# Minibinder substitutions against OsmC

The target was the bacterial osmotically inducible protein OsmC.

Target sequence: MKLFEGNSLKGKVGVYPLTAENLLRIGLALCTYLKLQKGMGEPLLAAKDLNFVTLSISLGFMAGGGNVLREGADVKLKWEPHGEEGRLLIEGMEEYEIKMVESIMFSRYNMPRAEGEEVGKIWIQDSSL

Starting binder sequence: NDDEDKKKKKKLVLEILEIFITYLDLFGGVSKEEADKIKKEMTDAANKVIANLKDSDLKIITKLLKALENILKKHGVSAPKVVVTKN

The predicted pose of the binder on its target:
Amino acid sequence: MKLFEGNSLKGKVGVYPLTAENLLRIGLALCTYLKLQKGMGEPLLAAKDLNFVTLSISLGFMAGGGNVLREGADVKLKWEPHGEEGRLLIEGMEEYEIKMVESIMFSRYNMPRAEGEEVGKIWIQDSSL
Amino acid sequence: NDDEDKKKKKKLVLEILEIFITYLDLFGGVSKEEADKIKKEMTDAANKVIANLKDSDLKIITKLLKALENILKKHGVSAPKVVVTKN
């Protein structure tokens, strides 16, 4: 199965492939890839703007034990809206890495989930405070 | 300027609320009726903070986070781990 064209995923928010459940699976698979293939003990993801798409991915990433920041991670989520549709970009990853994330998503393997203290955090840095 | 600071703080509060609402939808494991009740409670807590945005800062946001976590806990739902820091 193929979701991404290069490093981007297009669709209508709330409609497959941009359903909350599928976006959660993308986040979990991304975390799994970074942890197991790249050897990151504490995977890190940047999501500057949190909306339905980037937040659903971020929560999936946290369920895998990864941490989410607004900025300061090599792998970054970007959402480019176009009316009711838009384009999700995963920046900081090569096309072959995106294909590996897809492979994890559609494999027969269960993606590992963190429990308790191992569940990741979302860090909100805010200059208005 | 005070108007710009209020807009930014309101955006932050709503962003925090959205995190908790989306978390509930993805991980709550409760009926739609119970989810709607919880969302109303969380929304009411956030709106109360928005109505009182005259304070600095991290203290009021920390109280909001605890309130949202307690609402979820009261309904038997775990909470997302959200950490807010001053930039």

All structures and binding outcomes here were computed, with no affinity measurements behind them.

## The paired strand and its surroundings

The first candidate combined M42L and V82Y. Binder Met42, in helix 2, had no lasting target contact, while Val82, in the strand, rested on target Ile122. Predicted binding improved, and this became the parent sequence. Tyr82 lay against target Ile124, and the binder shifted, bringing helix 1 onto target Phe52. Leu42 stayed off the interface, but either substitution could have driven the gain.

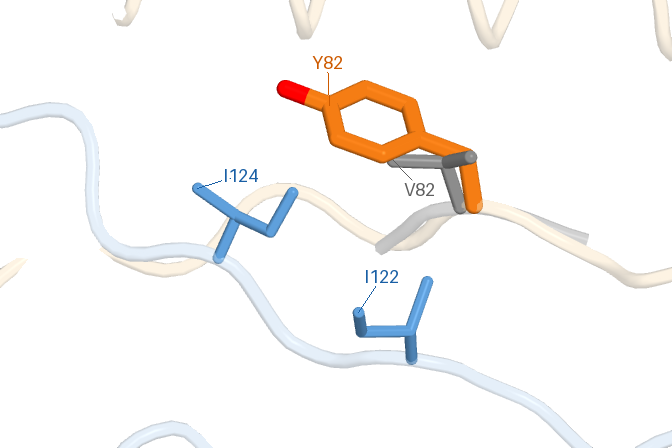
V82Y with target Ile122 and Ile124, showing the old side chain in gray, the new one in orange and target residues in blue. In every panel, a dashed line is a polar contact in that particular model; the discussion ignores those that don't recur across predictions.

Next came H75Y, at a helix 3 position without steady contacts, and Y82V, which removed the ring lying on target Ile124. The pair came out behind in the prediction and was dropped. Val82 returned to target Ile122, Tyr75 gained no partner, and a shift took helix 1 off target Phe52, a possible source of the loss.

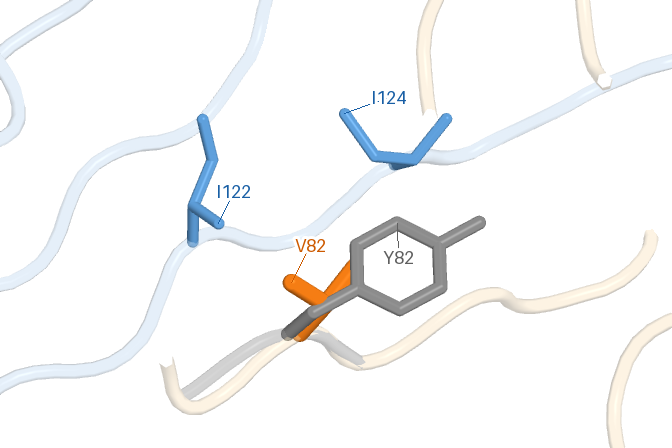
Y82V with target Ile122 and Ile124.

L26I changed a helix 1 leucine touching target Glu21, Leu24 and Arg25, while A79V changed a loop alanine that grazed target Val119. Predicted affinity was lower. Ile26 no longer reached Arg25, Val79 added no packing, and binder Lys81 lost hydrogen bonds to the target backbone. A side chain branched close to the backbone may have suited the loop poorly, though neither substitution was tested alone.

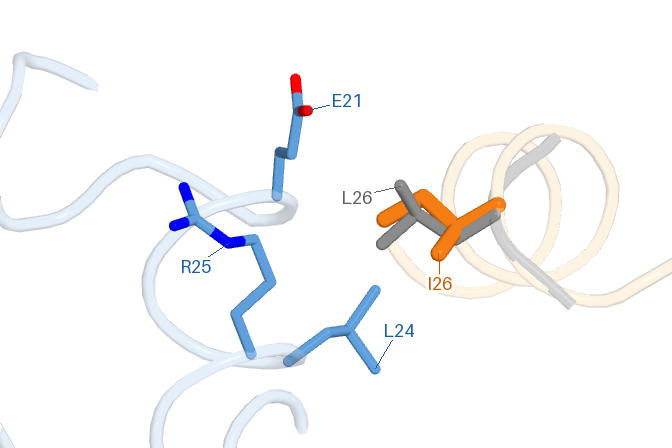
L26I with target Glu21, Leu24 and Arg25.

Y23L was paired with K81M. In helix 1, Tyr23 had covered target Leu24, Leu59 and Ala63. In the strand, Lys81 had formed a salt bridge with target Glu117 and hydrogen bonds to the nearby backbone. Predicted binding was essentially unchanged, and the parent sequence stayed. Leu23 kept only Leu24, while Met81 lost the salt bridge but preserved backbone pairing with target Gly120 and Ile122. That pairing probably mattered more than the charge.

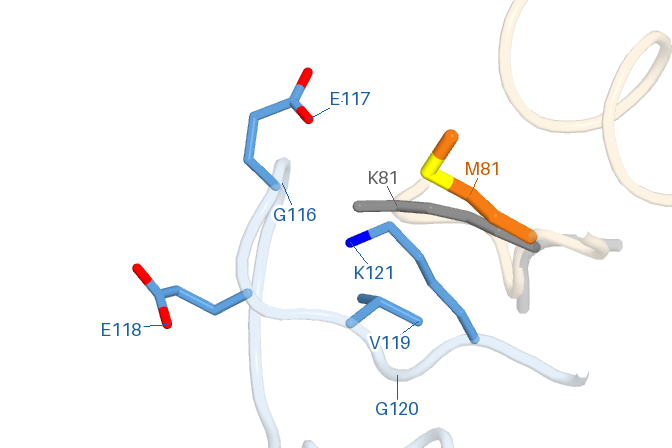
K81M with the target stretch from Gly116 to Lys121.

A79I enlarged the alanine near target Val119, and K81E reversed the charge that had paired with target Glu117. The calculation disfavored this candidate. Glu81 kept the backbone pairing, Ile79 still only brushed Val119, and binder Tyr82 left target Ile124. Repulsion from Glu117 and a branched residue in the loop were both plausible causes.

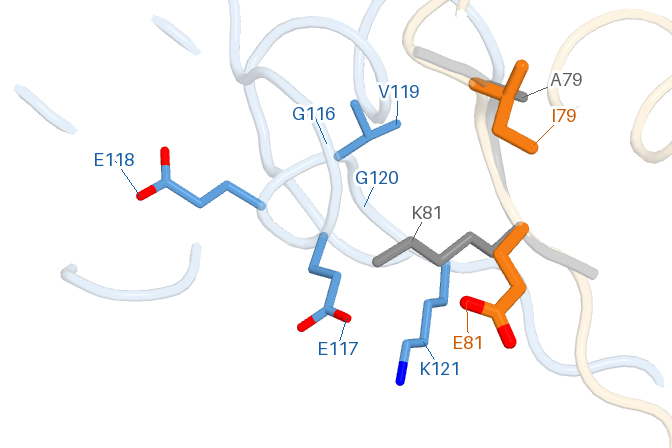
K81E and A79I with the target stretch from Gly116 to Lys121.

## The loop and the helix 1 face

S78L replaced a loop serine that touched target Glu115 and hydrogen-bonded to the Gly116 backbone. Alongside it, V84F replaced a strand valine resting on target Leu129. The candidate was predicted to bind worse. It adopted a different pose, with Leu78 against target Val13 and Phe52 and Phe84 lacking a steady partner. Losing a polar anchor or adding bulk to the strand may have undone the earlier arrangement.

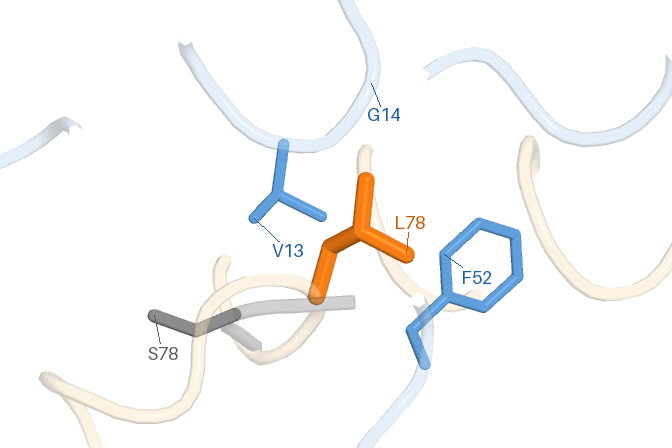
S78L with target Val13, Gly14 and Phe52, the old binder overlaid on the new pose.

F20Y added a hydroxyl to a helix 1 ring on target Leu59, and A79G removed the methyl near target Val119. Predicted affinity held about level, so neither was kept. Tyr20 still met Leu59, and Gly79 remained marginal, suggesting that the ring preserved the packing and the methyl had contributed little.

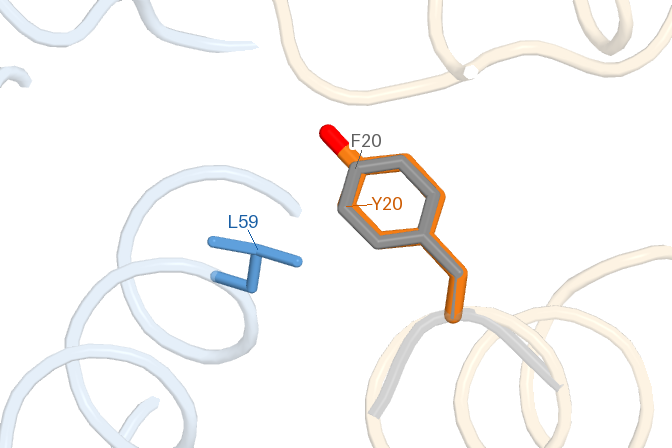
F20Y with target Leu59.

Y23R and Y82P replaced two binder tyrosines, the first on target Leu24, Leu59 and Ala63, the second on Ile124. Predicted binding was reduced. The binder docked differently, with Arg23 on target Ile124 and Pro82 just skimming target Gly83. A charge probably suited the nonpolar patch poorly, and proline, which lacks a backbone NH, may have distorted the strand.

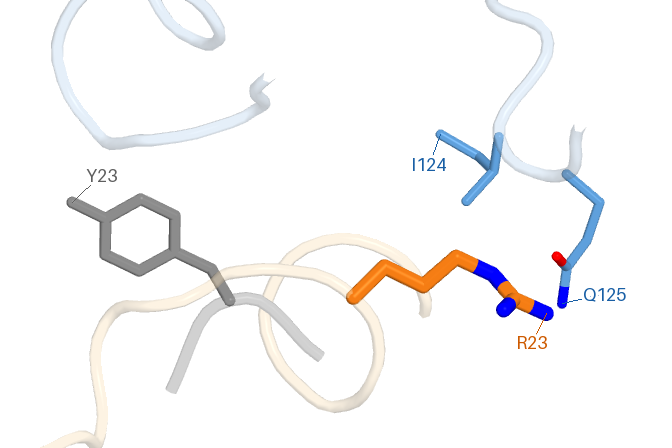
Y23R with target Ile124 and Gln125, the old binder overlaid on the new pose.

L26H and F27D made two helix 1 neighbors polar. Leu26 had touched target Glu21, Leu24 and Arg25, and Phe27 had touched Leu24, Leu28, Ala63 and Arg113. The prediction was about the same, and the parent sequence was retained. His26 kept Glu21 and made a backbone hydrogen bond to Arg113, which Asp27 hardly reached. The lost packing was apparently dispensable or offset elsewhere.

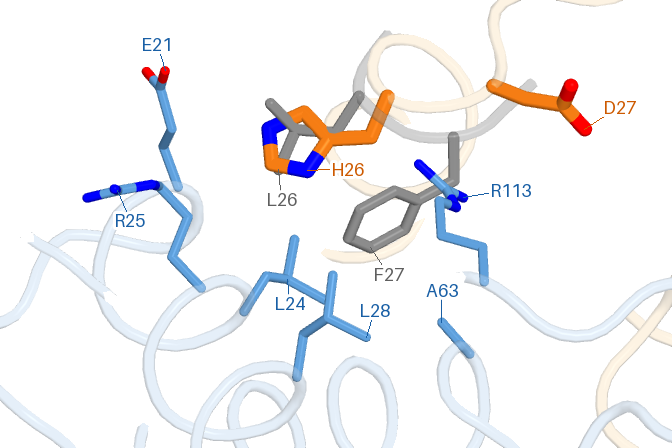
L26H and F27D with target Glu21, Leu24, Arg25, Leu28, Ala63 and Arg113.

## The strand and helices 2 and 3

E34T altered a helix 2 residue without steady target contacts, while Y82V again removed the ring on target Ile124. This candidate came out ahead in the prediction and became the parent sequence. Val82 sat on target Ile122, binder Leu65 gained target Leu55, and Thr34 stayed off the interface. Since Y82V had fallen behind alongside H75Y, the accompanying substitution seemed to matter, though the contacts did not show how.

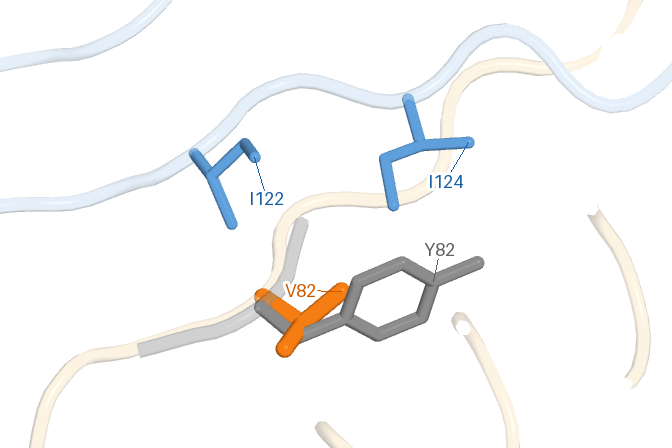
Y82V with target Ile122 and Ile124.

L65I changed the helix 3 leucine on target Leu55 and Leu59. V83D changed a strand valine that lay against target Lys121 and Trp123 and paired with the Ile122 and Ile124 backbone. Predicted affinity was far lower. Asp83 kept those contacts and added a salt bridge to Lys121, but Ile65 lost its partners and the pose shifted, pulling binder Glu15 and Glu18 off target Phe52. Lost nonpolar packing probably outweighed the new charge pair, and either substitution could have caused it.

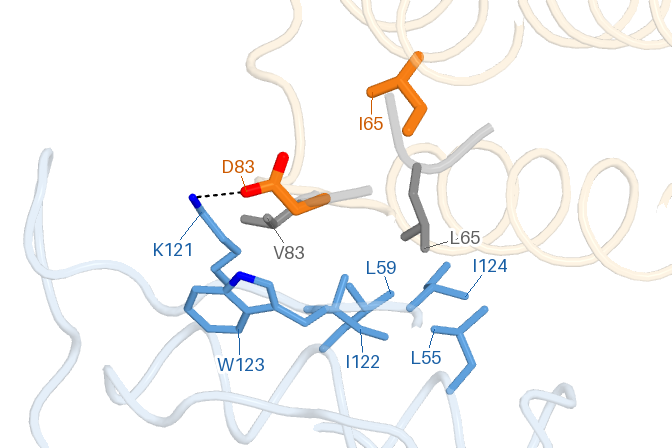
V83D and L65I with target Leu55, Leu59, Lys121, Ile122, Trp123 and Ile124.

I50K, at a noncontacting helix 2 position, came with T85I, where threonine had paired through its backbone with target Ile124 and Asp126. The calculation showed no clear preference, and neither was carried forward. Ile85 added packing against target Trp123 and Gln125 and kept the pairing, which may have been this position's main contribution.

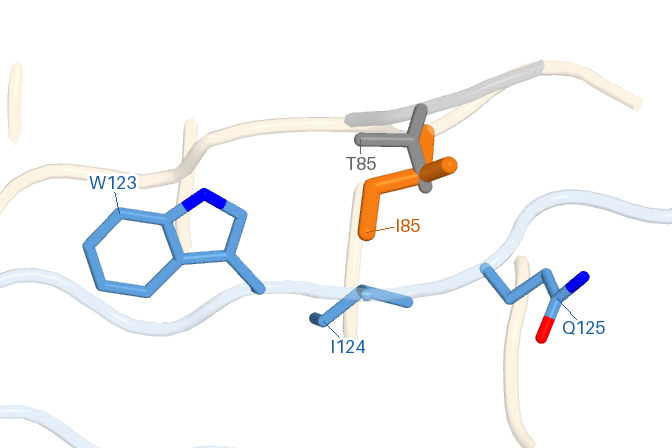
T85I with target Trp123, Ile124 and Gln125.

## Helix contacts and the strand's side chains

I19T changed a helix 1 isoleucine on target Phe52, Leu55 and Ser56, and K86H changed a strand lysine grazing target Asp126. Predicted binding was about unchanged, leaving the parent sequence in place. Thr19 touched target Leu24 and hydrogen-bonded to Ser56, while His86 bonded to the Asp126 backbone. These polar contacts may have balanced the lost packing.

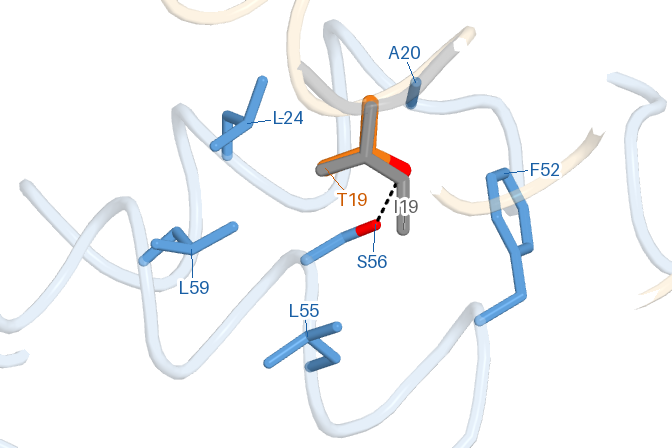
I19T with target Ala20, Leu24, Phe52, Leu55, Ser56 and Leu59.

E15L replaced a helix 1 glutamate lying on target Phe52, and V84I lengthened a valine that scarcely reached target Ile124 and Asp126. The pair ran level in the prediction and was not kept. Leu15 still met Phe52, suggesting that this contact needed no charge. Ile84 settled against both neighbors without evident benefit.

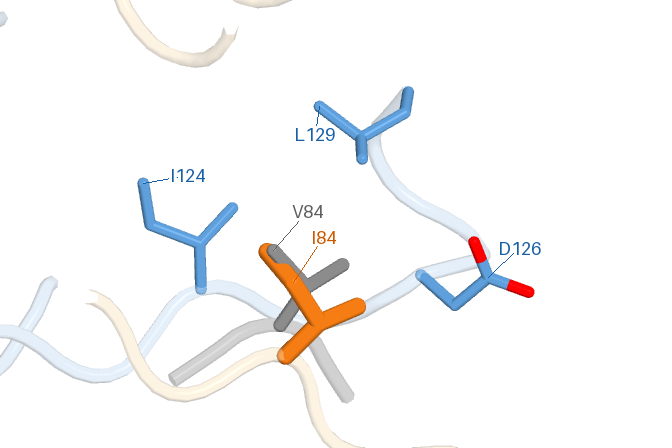
V84I with target Ile124, Asp126 and Leu129.

E18Y and V83W introduced aromatic rings where helix 1 Glu18 had touched target Phe52 and Val83 had touched target Lys121 and Trp123. Predicted affinity was similar, so the parent sequence stood. Tyr18 additionally reached target Ala20, and Trp83 preserved the packing and backbone pairing. Both sites apparently had room for bulk without needing it.

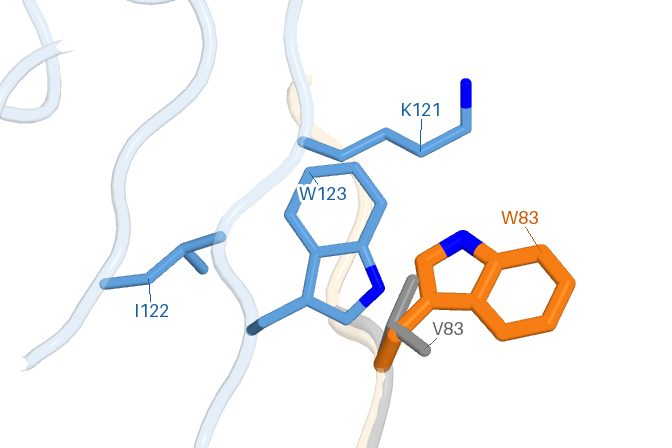
V83W with target Lys121, Ile122 and Trp123.

L26A trimmed the leucine on target Glu21 and Leu24, while L58N replaced a helix 3 leucine on target Arg70 and Ile124. The candidate was predicted to bind about as well and was not adopted. Ala26 kept only its backbone hydrogen bond to target Arg113. Asn58 hydrogen-bonded to target Arg70 and the Gln125 backbone, perhaps compensating for lost packing.

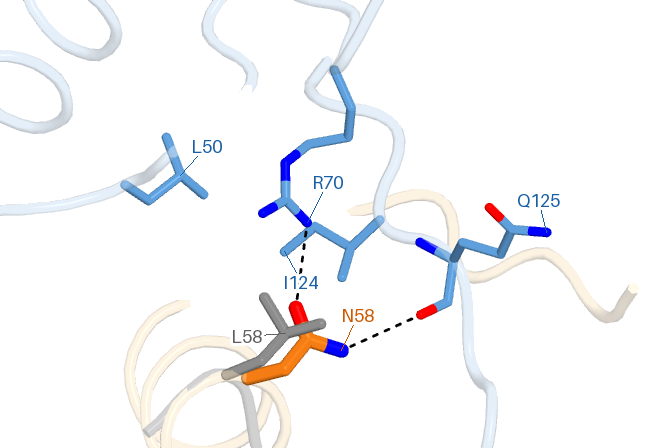
L58N with target Leu50, Arg70, Ile124 and Gln125.

## The whole interface

The best design was the candidate made by E34T and Y82V: NDDEDKKKKKKLVLEILEIFITYLDLFGGVSKETADKIKKELTDAANKVIANLKDSDLKIITKLLKALENILKKHGVSAPKVVVTKN

Its predicted binding was far better than the starting binder's, and its interface was modelled with confidence. With position 82 back to valine, only E34T and M42L distinguished the two. Neither residue steadily touched the target, so they presumably acted indirectly, perhaps through how the binder's helices sat together.

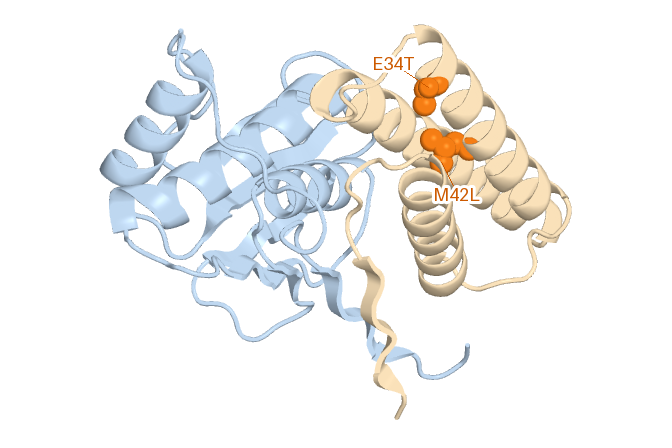
The final complex, with the target in pale blue, the binder in pale orange and side chains that differ from the start as orange spheres.

The predictions favored a binder strand whose positions 81, 83 and 85 paired with the target backbone from Gly120 to Asp126. Valine served at 82 and 83, and larger nonpolar side chains were tolerated at 83 to 85. Beside the strand, nonpolar binder residues Ile16, Ile19, Phe20, Tyr23, Leu65 and Pro80 covered the target patch around Leu24, Phe52, Leu55 and Leu59, while the small, polar Ser78 held the target loop at Gly116. Binder positions 19, 26, 27 and 58 accepted polar residues without a clear predicted cost.

Because substitutions came in pairs, the warnings remained tentative. The calculation disfavored candidates with arginine at 23, tyrosine at 75, leucine at 78, branched residues at 79, acids at 81 or 83, proline at 82 or phenylalanine at 84. Its strongest penalty fell on the candidate that combined Asp83 with the loss of Leu65 from the nonpolar patch.